Researcher: The target is a bacterial ACT domain-containing protein: MIAHHLSIFAENKPGRLDHITEMLSEARINIRAIKISDLGEFGVIKTLVDDPDRAYQTLKEAHVSVSKKAIVAVIVDDTPGGLHTALKILTQQDINVEDSYGFVMNNQGILVIEVENVASVNELLKSSGLRLLSKEEIYAL

The starting nanobody, numbered sequentially along its chain, is: QLQLVESGGGLVQAGGSMRLSCAASRNIEDFLVGWHRQAPGKQRELVAKILIDKTYYADSVKGRFTISRDNTKNTVYLQMNSLKVEDTAVYYCAALHVNTKKEYWGQGTQVTVSS

Predicted starting complex, target first:
């Protein structure tokens, strides 16, 4: 079905990331990627994990502010210009990317994007020639 | 593009209660939503804000006001108890998108607390 990553909201204080990652570690959840953003008194931690439903439940039960966000993962060439080529297609398709991050795994560049309507974005990106990861592939990285 | 519409304001006697609502035109899960107020002749001040289930309150309202949200209705509430004359102000709903940092404001609703 639709792939997800987590948005975790926490007060900006020392040790917050350590605490979050400890809880995920104790639940045997693998973190594939992490992104941190500052909002003043609060911060946003985006994390791509191998089991987002279980990670969500674990954090929720510990009273951590968390949401699951629908994502698309695009394979980009891990060569100069590979990311630019993918981003150019997103711009040409007028896709509103609410958040994104990228990383390299197994000699593949992977661009994760957060969008409002994943189903329509998936269809549009496939028709534009971009190669997407399935839900199962995203979680098995 | 987010529209915010405040409601629930009006006239209330000191010691009374009132609940304000901020209806959003779309899902607000990714927004830091807050209530601000501006009394006559004063600068606008933060009253309360909520991000998912984390809340923050100005010292002047702590213990008397409660912010909450209902994602199924795309609405944020401000429950105001033990109201004082100094709580008289125009109350504004504001939302900050956590990723893009774009900020959106409602038009405000008047709250008047009479002695």
């Amino acid at each position: 079905m639709i792939a997800h990553h987590l948005s975790i909201f926490a007060e900006n204080k020392p040790g917050r990331l350590d605490h979050i990652t400890e809880m995920l570690s104790e639940a045997r959840i693998n973190i594939r990627a992490i992104k941190i953003s500052d909002l003043g008194e609060f911060g946003v931690i985006k994390t791509l994990v191998d089991d987002p439903d279980r990670a969500y439940q674990t954090l929720k039960e510990a009273h951590v502010s968390v949401s699951k966000k629908a994502i698309v993962a695009v394979i980009v060439d891990d060569t100069p210009g590979g990311l630019h080529t993918a981003l150019k297609i997103l711009t040409q398709q007028d896709i509103n990317v609410e958040d994104s991050y990228g990383f390299v795994m197994n000699n593949q560049g992977i661009l994760v994007i957060e969008v409002e309507n994943v189903a329509s974005v998936n269809e549009l990106l496939k028709s534009s020639g971009l190669r997407l990861l399935s839900k199962e592939e995203i979680y098995a990285l | 593009q987010l529209q915010l519409v405040e409601s629930g304001g009006g006239l209330v006697q000191a010691g009374g209660s009132m609940r304000l609502s901020c209806a959003a035109s779309r899902n607000i899960e990714d927004f830091l939503v807050g209530w601000h107020r501006q009394a006559p002749g004063k600068q606008r001040e933060l009253v309360a804000k909520i991000l998912i289930d984390k809340t923050y309150y100005a010292d002047s309202v702590k213990g008397r006001f409660t912010i909450s949200r209902d994602n199924t209705k795309n609405t944020v509430y401000l429950q105001m108890n033990s109201l004082k004359v100094e709580d008289t102000a125009v109350y504004y709903c504001a939302a900050l998108h956590v990723n893009t940092k774009k900020e959106y404001w409602g038009q405000g609703t008047q709250v008047t607390v009479s002695s």

Modeller: All structures and binding changes here are computed predictions, not measurements.

Researcher: Would you expect binder mutations Glu29 to Ser in CDR1 and Lys49 to Val in CDR2 to help engage the target?

Modeller: The starting design has no reliable pose, so the original contacts are unknown. The pair should hinder engagement. This variant cannot be placed either, leaving the loss unexplained.

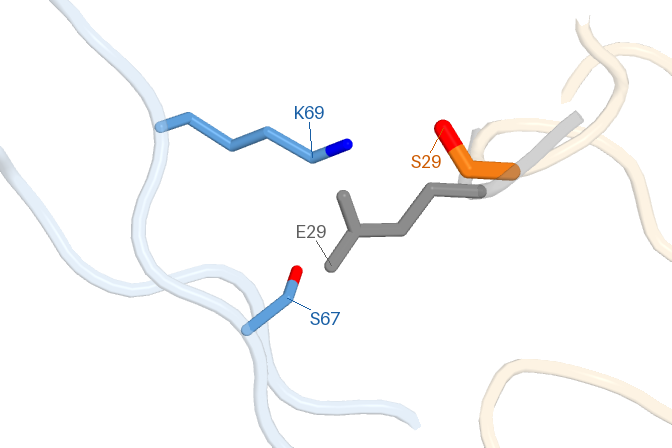
Binder Glu29 to Ser near target Ser67 and Lys69, with the old side chain gray, the new one orange and target residues blue. These views use one predicted model apiece and draw its polar contacts as dashes; the text counts only contacts that most of the models share.

Researcher: How would you characterise the effect of Asn99 to Arg in CDR3?

Modeller: Asn99's partners are likewise uncertain. The prediction is unfavourable: binding suffers. No dependable pose emerges to explain why, and the starting design remains the baseline.

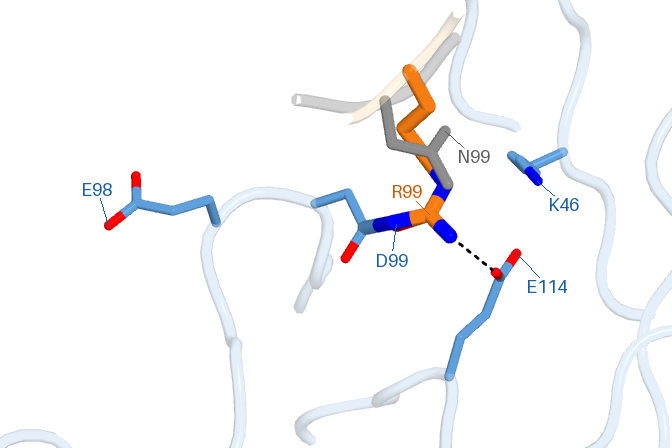
Binder Asn99 to Arg near target Lys46, Glu98, Asp99 and Glu114.

Researcher: Does Ile52 to Arg in CDR2 give the target a stronger partner?

Modeller: Ile52 has no contacts I can assign. The variant is predicted to be a far stronger partner and becomes the baseline. Arg52 rests against target Phe9 and hydrogen-bonds to Ser67, despite lying near the similarly positive Lys69. Either the polar contact or the removal of isoleucine could be responsible.

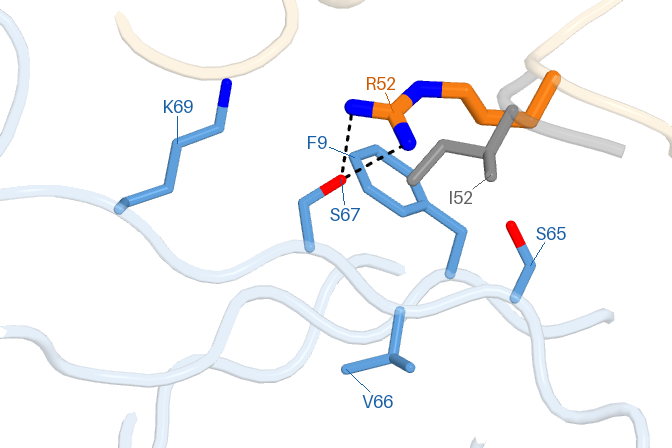
Binder Ile52 to Arg near target Phe9, Ser67 and Lys69.

Researcher: Do Lys54 to Val in CDR2 and Val98 to Ile in CDR3 leave binding unchanged?

Modeller: Lys54 touches target Glu11 and Phe42, while Val98 touches target Leu39 and Val44. Predicted binding goes up, so both mutations are kept. Val54 adds target Phe9 and Ala10, and Ile98 retains its partners. Binder Asp53 gains a hydrogen bond to target Ser65, and binder Asn99 meets target Glu98. Better nonpolar packing against the target's strands is plausible, though neither mutation can be credited alone.

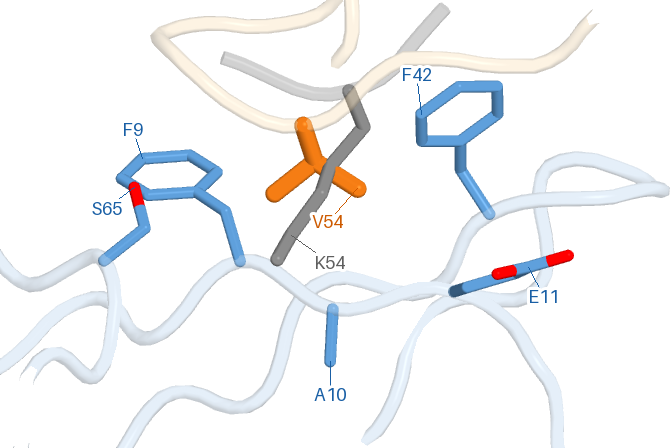
Binder Lys54 to Val near target Phe9, Ala10, Glu11 and Phe42.

Researcher: Could Leu32 to Phe in CDR1 boost affinity?

Modeller: Leu32 lies against target Phe42. The mutation is expected to reduce binding sharply and is dropped. The binder no longer docks convincingly, perhaps because the larger, rigid ring does not fit there.

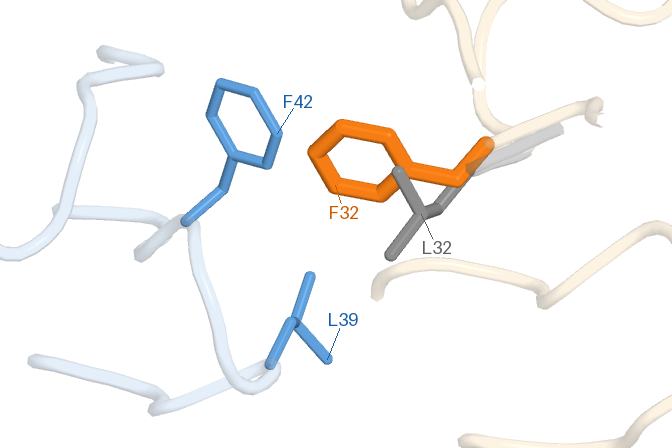
Binder Leu32 to Phe near target Leu39 and Phe42.

Researcher: Would you expect Asp53 to Leu and Tyr56 to Lys, both in CDR2, to help?

Modeller: Asp53 hydrogen-bonds to target Ser65, and Tyr56 contacts target Glu41 and Phe42. The pair should greatly hinder engagement, so the baseline stands. Leu53 touches Ser65 without that bond. Lys56 keeps the tyrosine's partners and forms a salt bridge with target Glu11, which binder Val54 stops touching. The bridge apparently cannot offset the lost hydrogen bond, aromatic ring or packing.

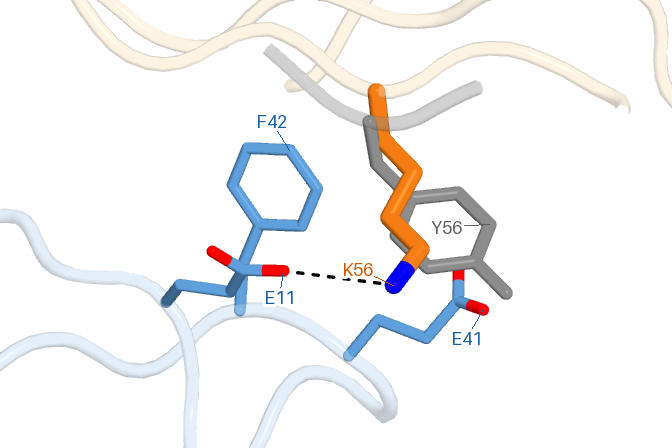
Binder Tyr56 to Lys near target Glu11, Glu41 and Phe42.

Researcher: Characterise the effect of Arg52 to Gly.

Modeller: Arg52 contacts target Phe9 and Ser67, close to Lys69. The prediction is favourable: binding improves, and Gly52 joins the baseline. It only grazes target Phe9 and Ser65. Binder Asp53 now nestles against Ser65, trading its earlier hydrogen bond for a backbone one, while binder Asp30 approaches the similarly negative target Glu114. Glycine may relieve repulsion from Lys69 and let the loop settle, suggesting that arginine's earlier benefit came largely from removing isoleucine.

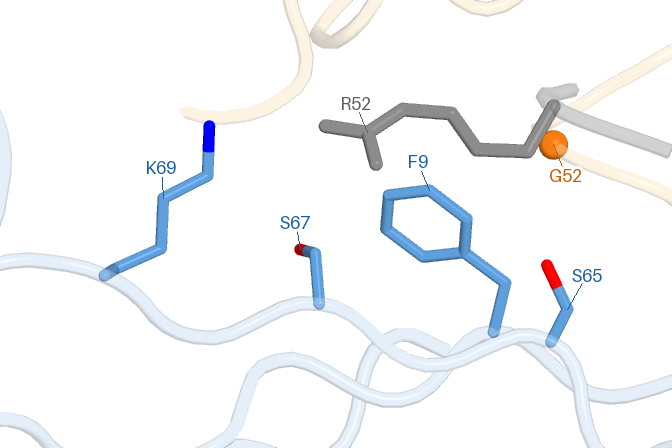
Binder Arg52 to Gly near target Phe9, Ser65, Ser67 and Lys69.

Researcher: Does Gly52 to Leu, with Leu96 to Met in CDR3, make a stronger partner?

Modeller: Gly52 skims target Phe9 and Ser65, and Leu96 just reaches target Leu39. The modelled partner is much weaker and is set aside. Leu52 presses against target Phe9, Ser65 and Val66, while Met96 stays marginal. Bulk at 52 may displace the loop despite the added contacts, although methionine could contribute.

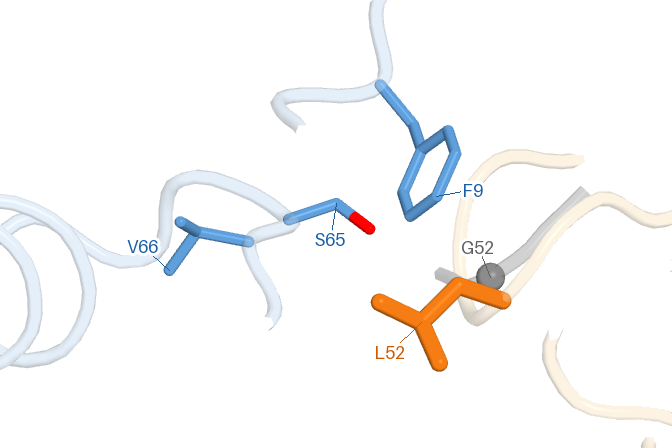
Binder Gly52 to Leu near target Phe9, Ser65 and Val66.

Researcher: Do Val54 to Leu and Tyr56 to His leave binding unchanged?

Modeller: Val54 touches target Phe9, Ala10, Glu11 and Phe42; Tyr56 touches target Glu41 and Phe42. Predicted binding is about unchanged, so the baseline stays. His56 keeps the same partners, Leu54 loses Glu11, and binder Asp53 loses its hold on target Ser65. Retaining an aliphatic side chain and a ring may preserve enough packing.

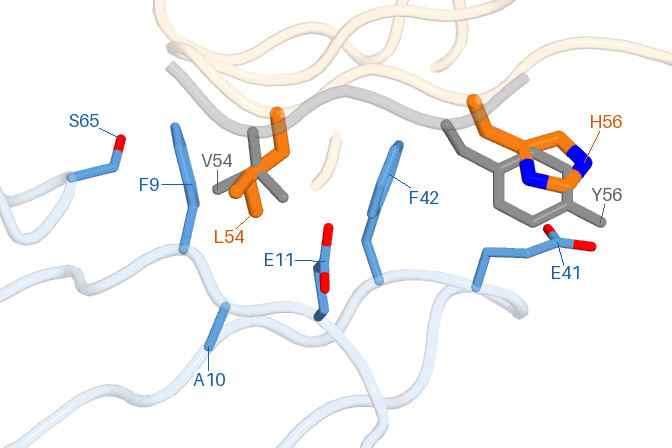
Binder Val54 to Leu and Tyr56 to His near target Phe9, Glu11, Glu41 and Phe42.

Researcher: Could Leu51 to Tyr in CDR2 boost binding?

Modeller: Leu51 spans target Phe9 and Phe42. A steep reduction is predicted, so leucine stays. Tyr51 keeps only Phe9, binder Leu32 and Lys49 also lose Phe42, and binder Asp53 loses its backbone bond to target Ser65. The larger ring probably pries this cluster apart.

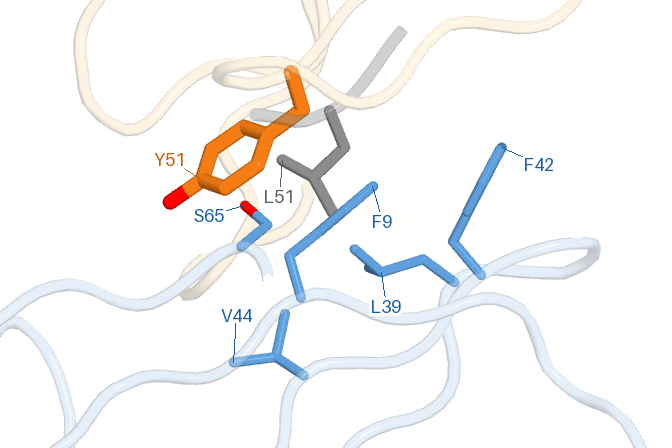
Binder Leu51 to Tyr near target Phe9, Phe42 and Ser65.

Researcher: Would you expect Ile98 to Phe to help engagement?

Modeller: Ile98 now sits against target Phe9, Leu39 and Val44. The mutation should hinder engagement and is not kept. Phe98 touches the same residues, and binder Asp53 gains a hydrogen bond to target Ser65, so the contacts do not explain the loss. A flat ring may suit this patch less well.

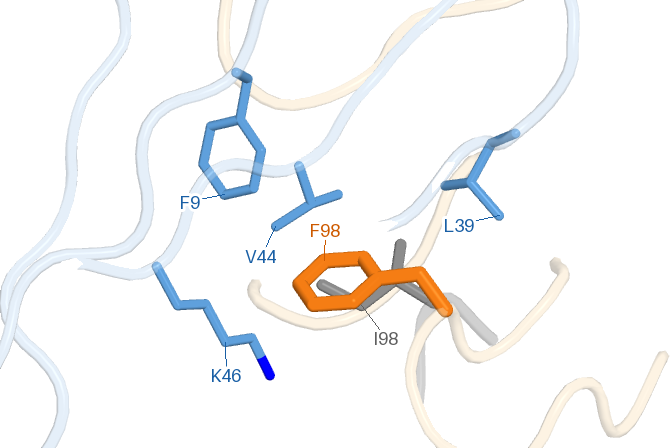
Binder Ile98 to Phe near target Phe9, Leu39 and Val44.

Researcher: What is the effect of Gly52 to Ile with Asn99 to His?

Modeller: Gly52 brushes target Phe9 and Ser65. Asn99 hydrogen-bonds to target Lys46 and Glu114 and touches target Glu98 and Asp99. The prediction is very unfavourable, and the baseline holds. Ile52 contacts Phe9, His99 keeps only Asp99, and binder Asp53 exchanges its packing and backbone bond at Ser65 for another hydrogen bond. Both loop crowding and the loss of asparagine's bonds could matter.

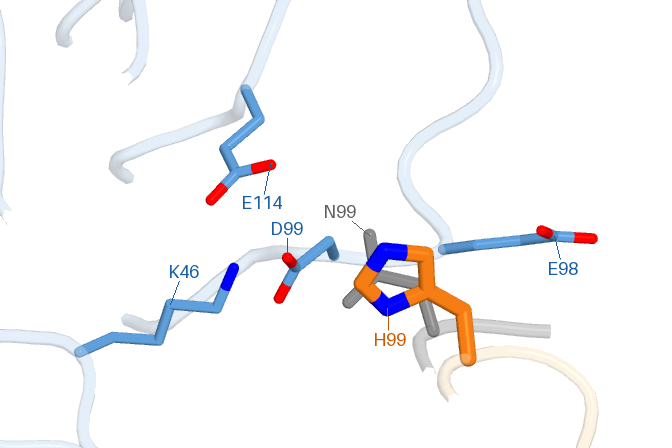
Binder Asn99 to His near target Lys46, Glu98, Asp99 and Glu114.

Researcher: Does Glu29 to Met with Ile98 to Phe give a stronger partner than the baseline?

Modeller: Glu29 lightly touches target Phe9, and Ile98 contacts target Phe9, Leu39 and Val44. The predicted partner is far weaker, so neither mutation is kept. Met29 finds no lasting contact, while Phe98 retains its neighbours. The drop exceeds that with Phe98 alone, suggesting that Met29 adds a cost the contacts do not explain.

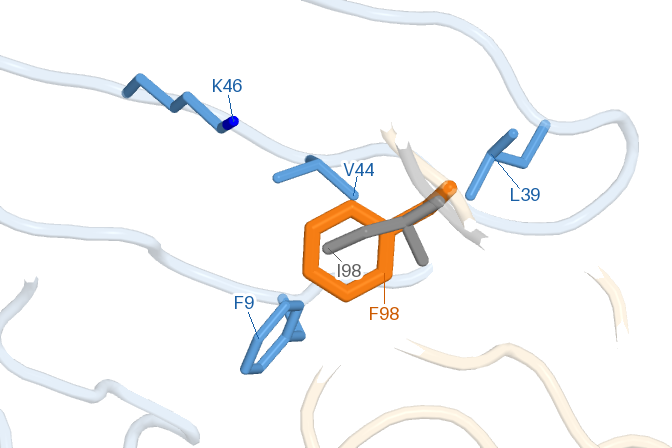
Binder Ile98 to Phe near target Phe9, Leu39, Val44 and Lys46.

Researcher: Does Val54 to Leu alone leave binding unchanged?

Modeller: Val54 covers target Phe9, Ala10, Glu11 and Phe42. Computed binding is essentially unchanged, and valine stays. Leu54 again loses Glu11, and binder Asp53 releases target Ser65. Those contacts seem dispensable when the nonpolar packing survives.

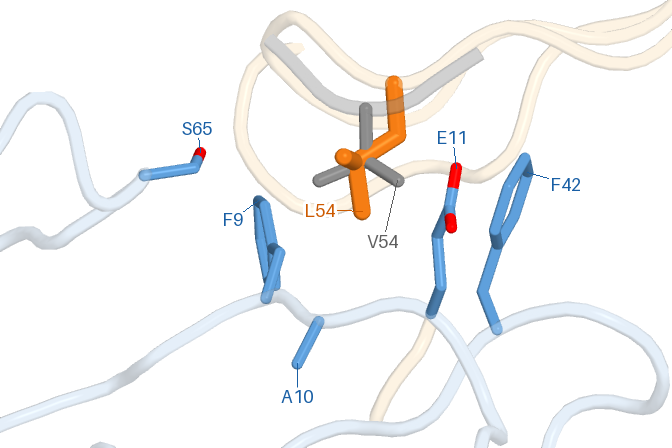
Binder Val54 to Leu near target Phe9, Ala10, Glu11 and Phe42.

Researcher: Could Lys49 to Ile with Leu51 to Val boost affinity?

Modeller: Lys49 forms a salt bridge with target Glu41 and leans on Phe42; Leu51 contacts target Phe9 and Phe42. Binding is expected to fall heavily, so the baseline stays. No reliable pose remains. Removing the charge, shortening the leucine, or both may undermine the grip around Phe42.

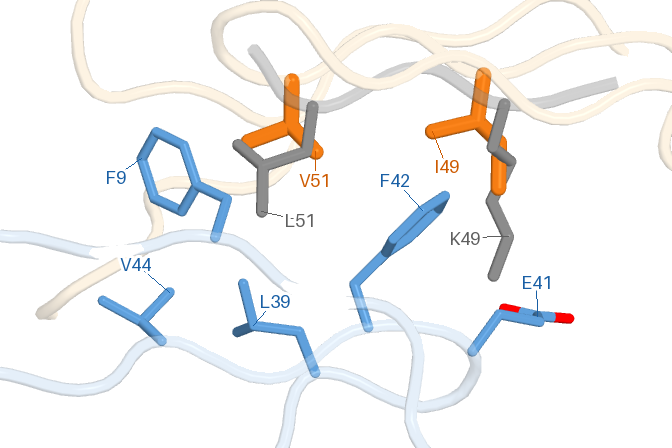
Binder Leu51 to Val and Lys49 to Ile near target Phe9, Glu41 and Phe42.

Researcher: Which design is best overall?

Modeller: The one carrying Ile52 to Gly, Lys54 to Val and Val98 to Ile. It has a confidently modelled interface and is predicted to bind far better than the start: QLQLVESGGGLVQAGGSMRLSCAASRNIEDFLVGWHRQAPGKQRELVAKILGDVTYYADSVKGRFTISRDNTKNTVYLQMNSLKVEDTAVYYCAALHINTKKEYWGQGTQVTVSS

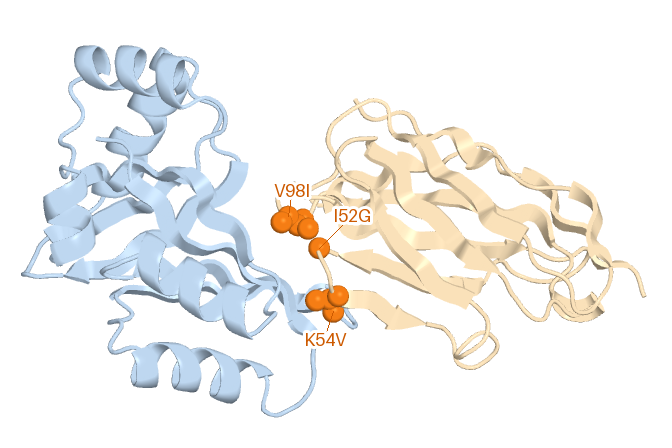
The final complex, with the target pale blue, the binder pale orange and side chains that differ from the start as orange spheres.

Researcher: What does this target want from a binder?

Modeller: The predictions favour aliphatic side chains against the target's strand residues Phe9, Leu39, Phe42 and Val44: binder Leu32, Leu51, Ile98, and Val or Leu at 54. They prefer glycine at binder position 52 and accept Tyr, or apparently His, at 56.

Polar contacts complete the modelled interface. Binder Lys49 pairs with target Glu41, binder Asp30 pairs with target Lys69, and binder Asn99 hydrogen-bonds to target Lys46 and Glu114.

On the binder, the predictions disfavour aromatic rings at 32, 51 and 98. They also argue against Leu or Ile at 52 and against replacing Asn99, Lys49 or Asp53, although the evidence on Leu52, Lys49 and Asp53 comes only from paired mutations.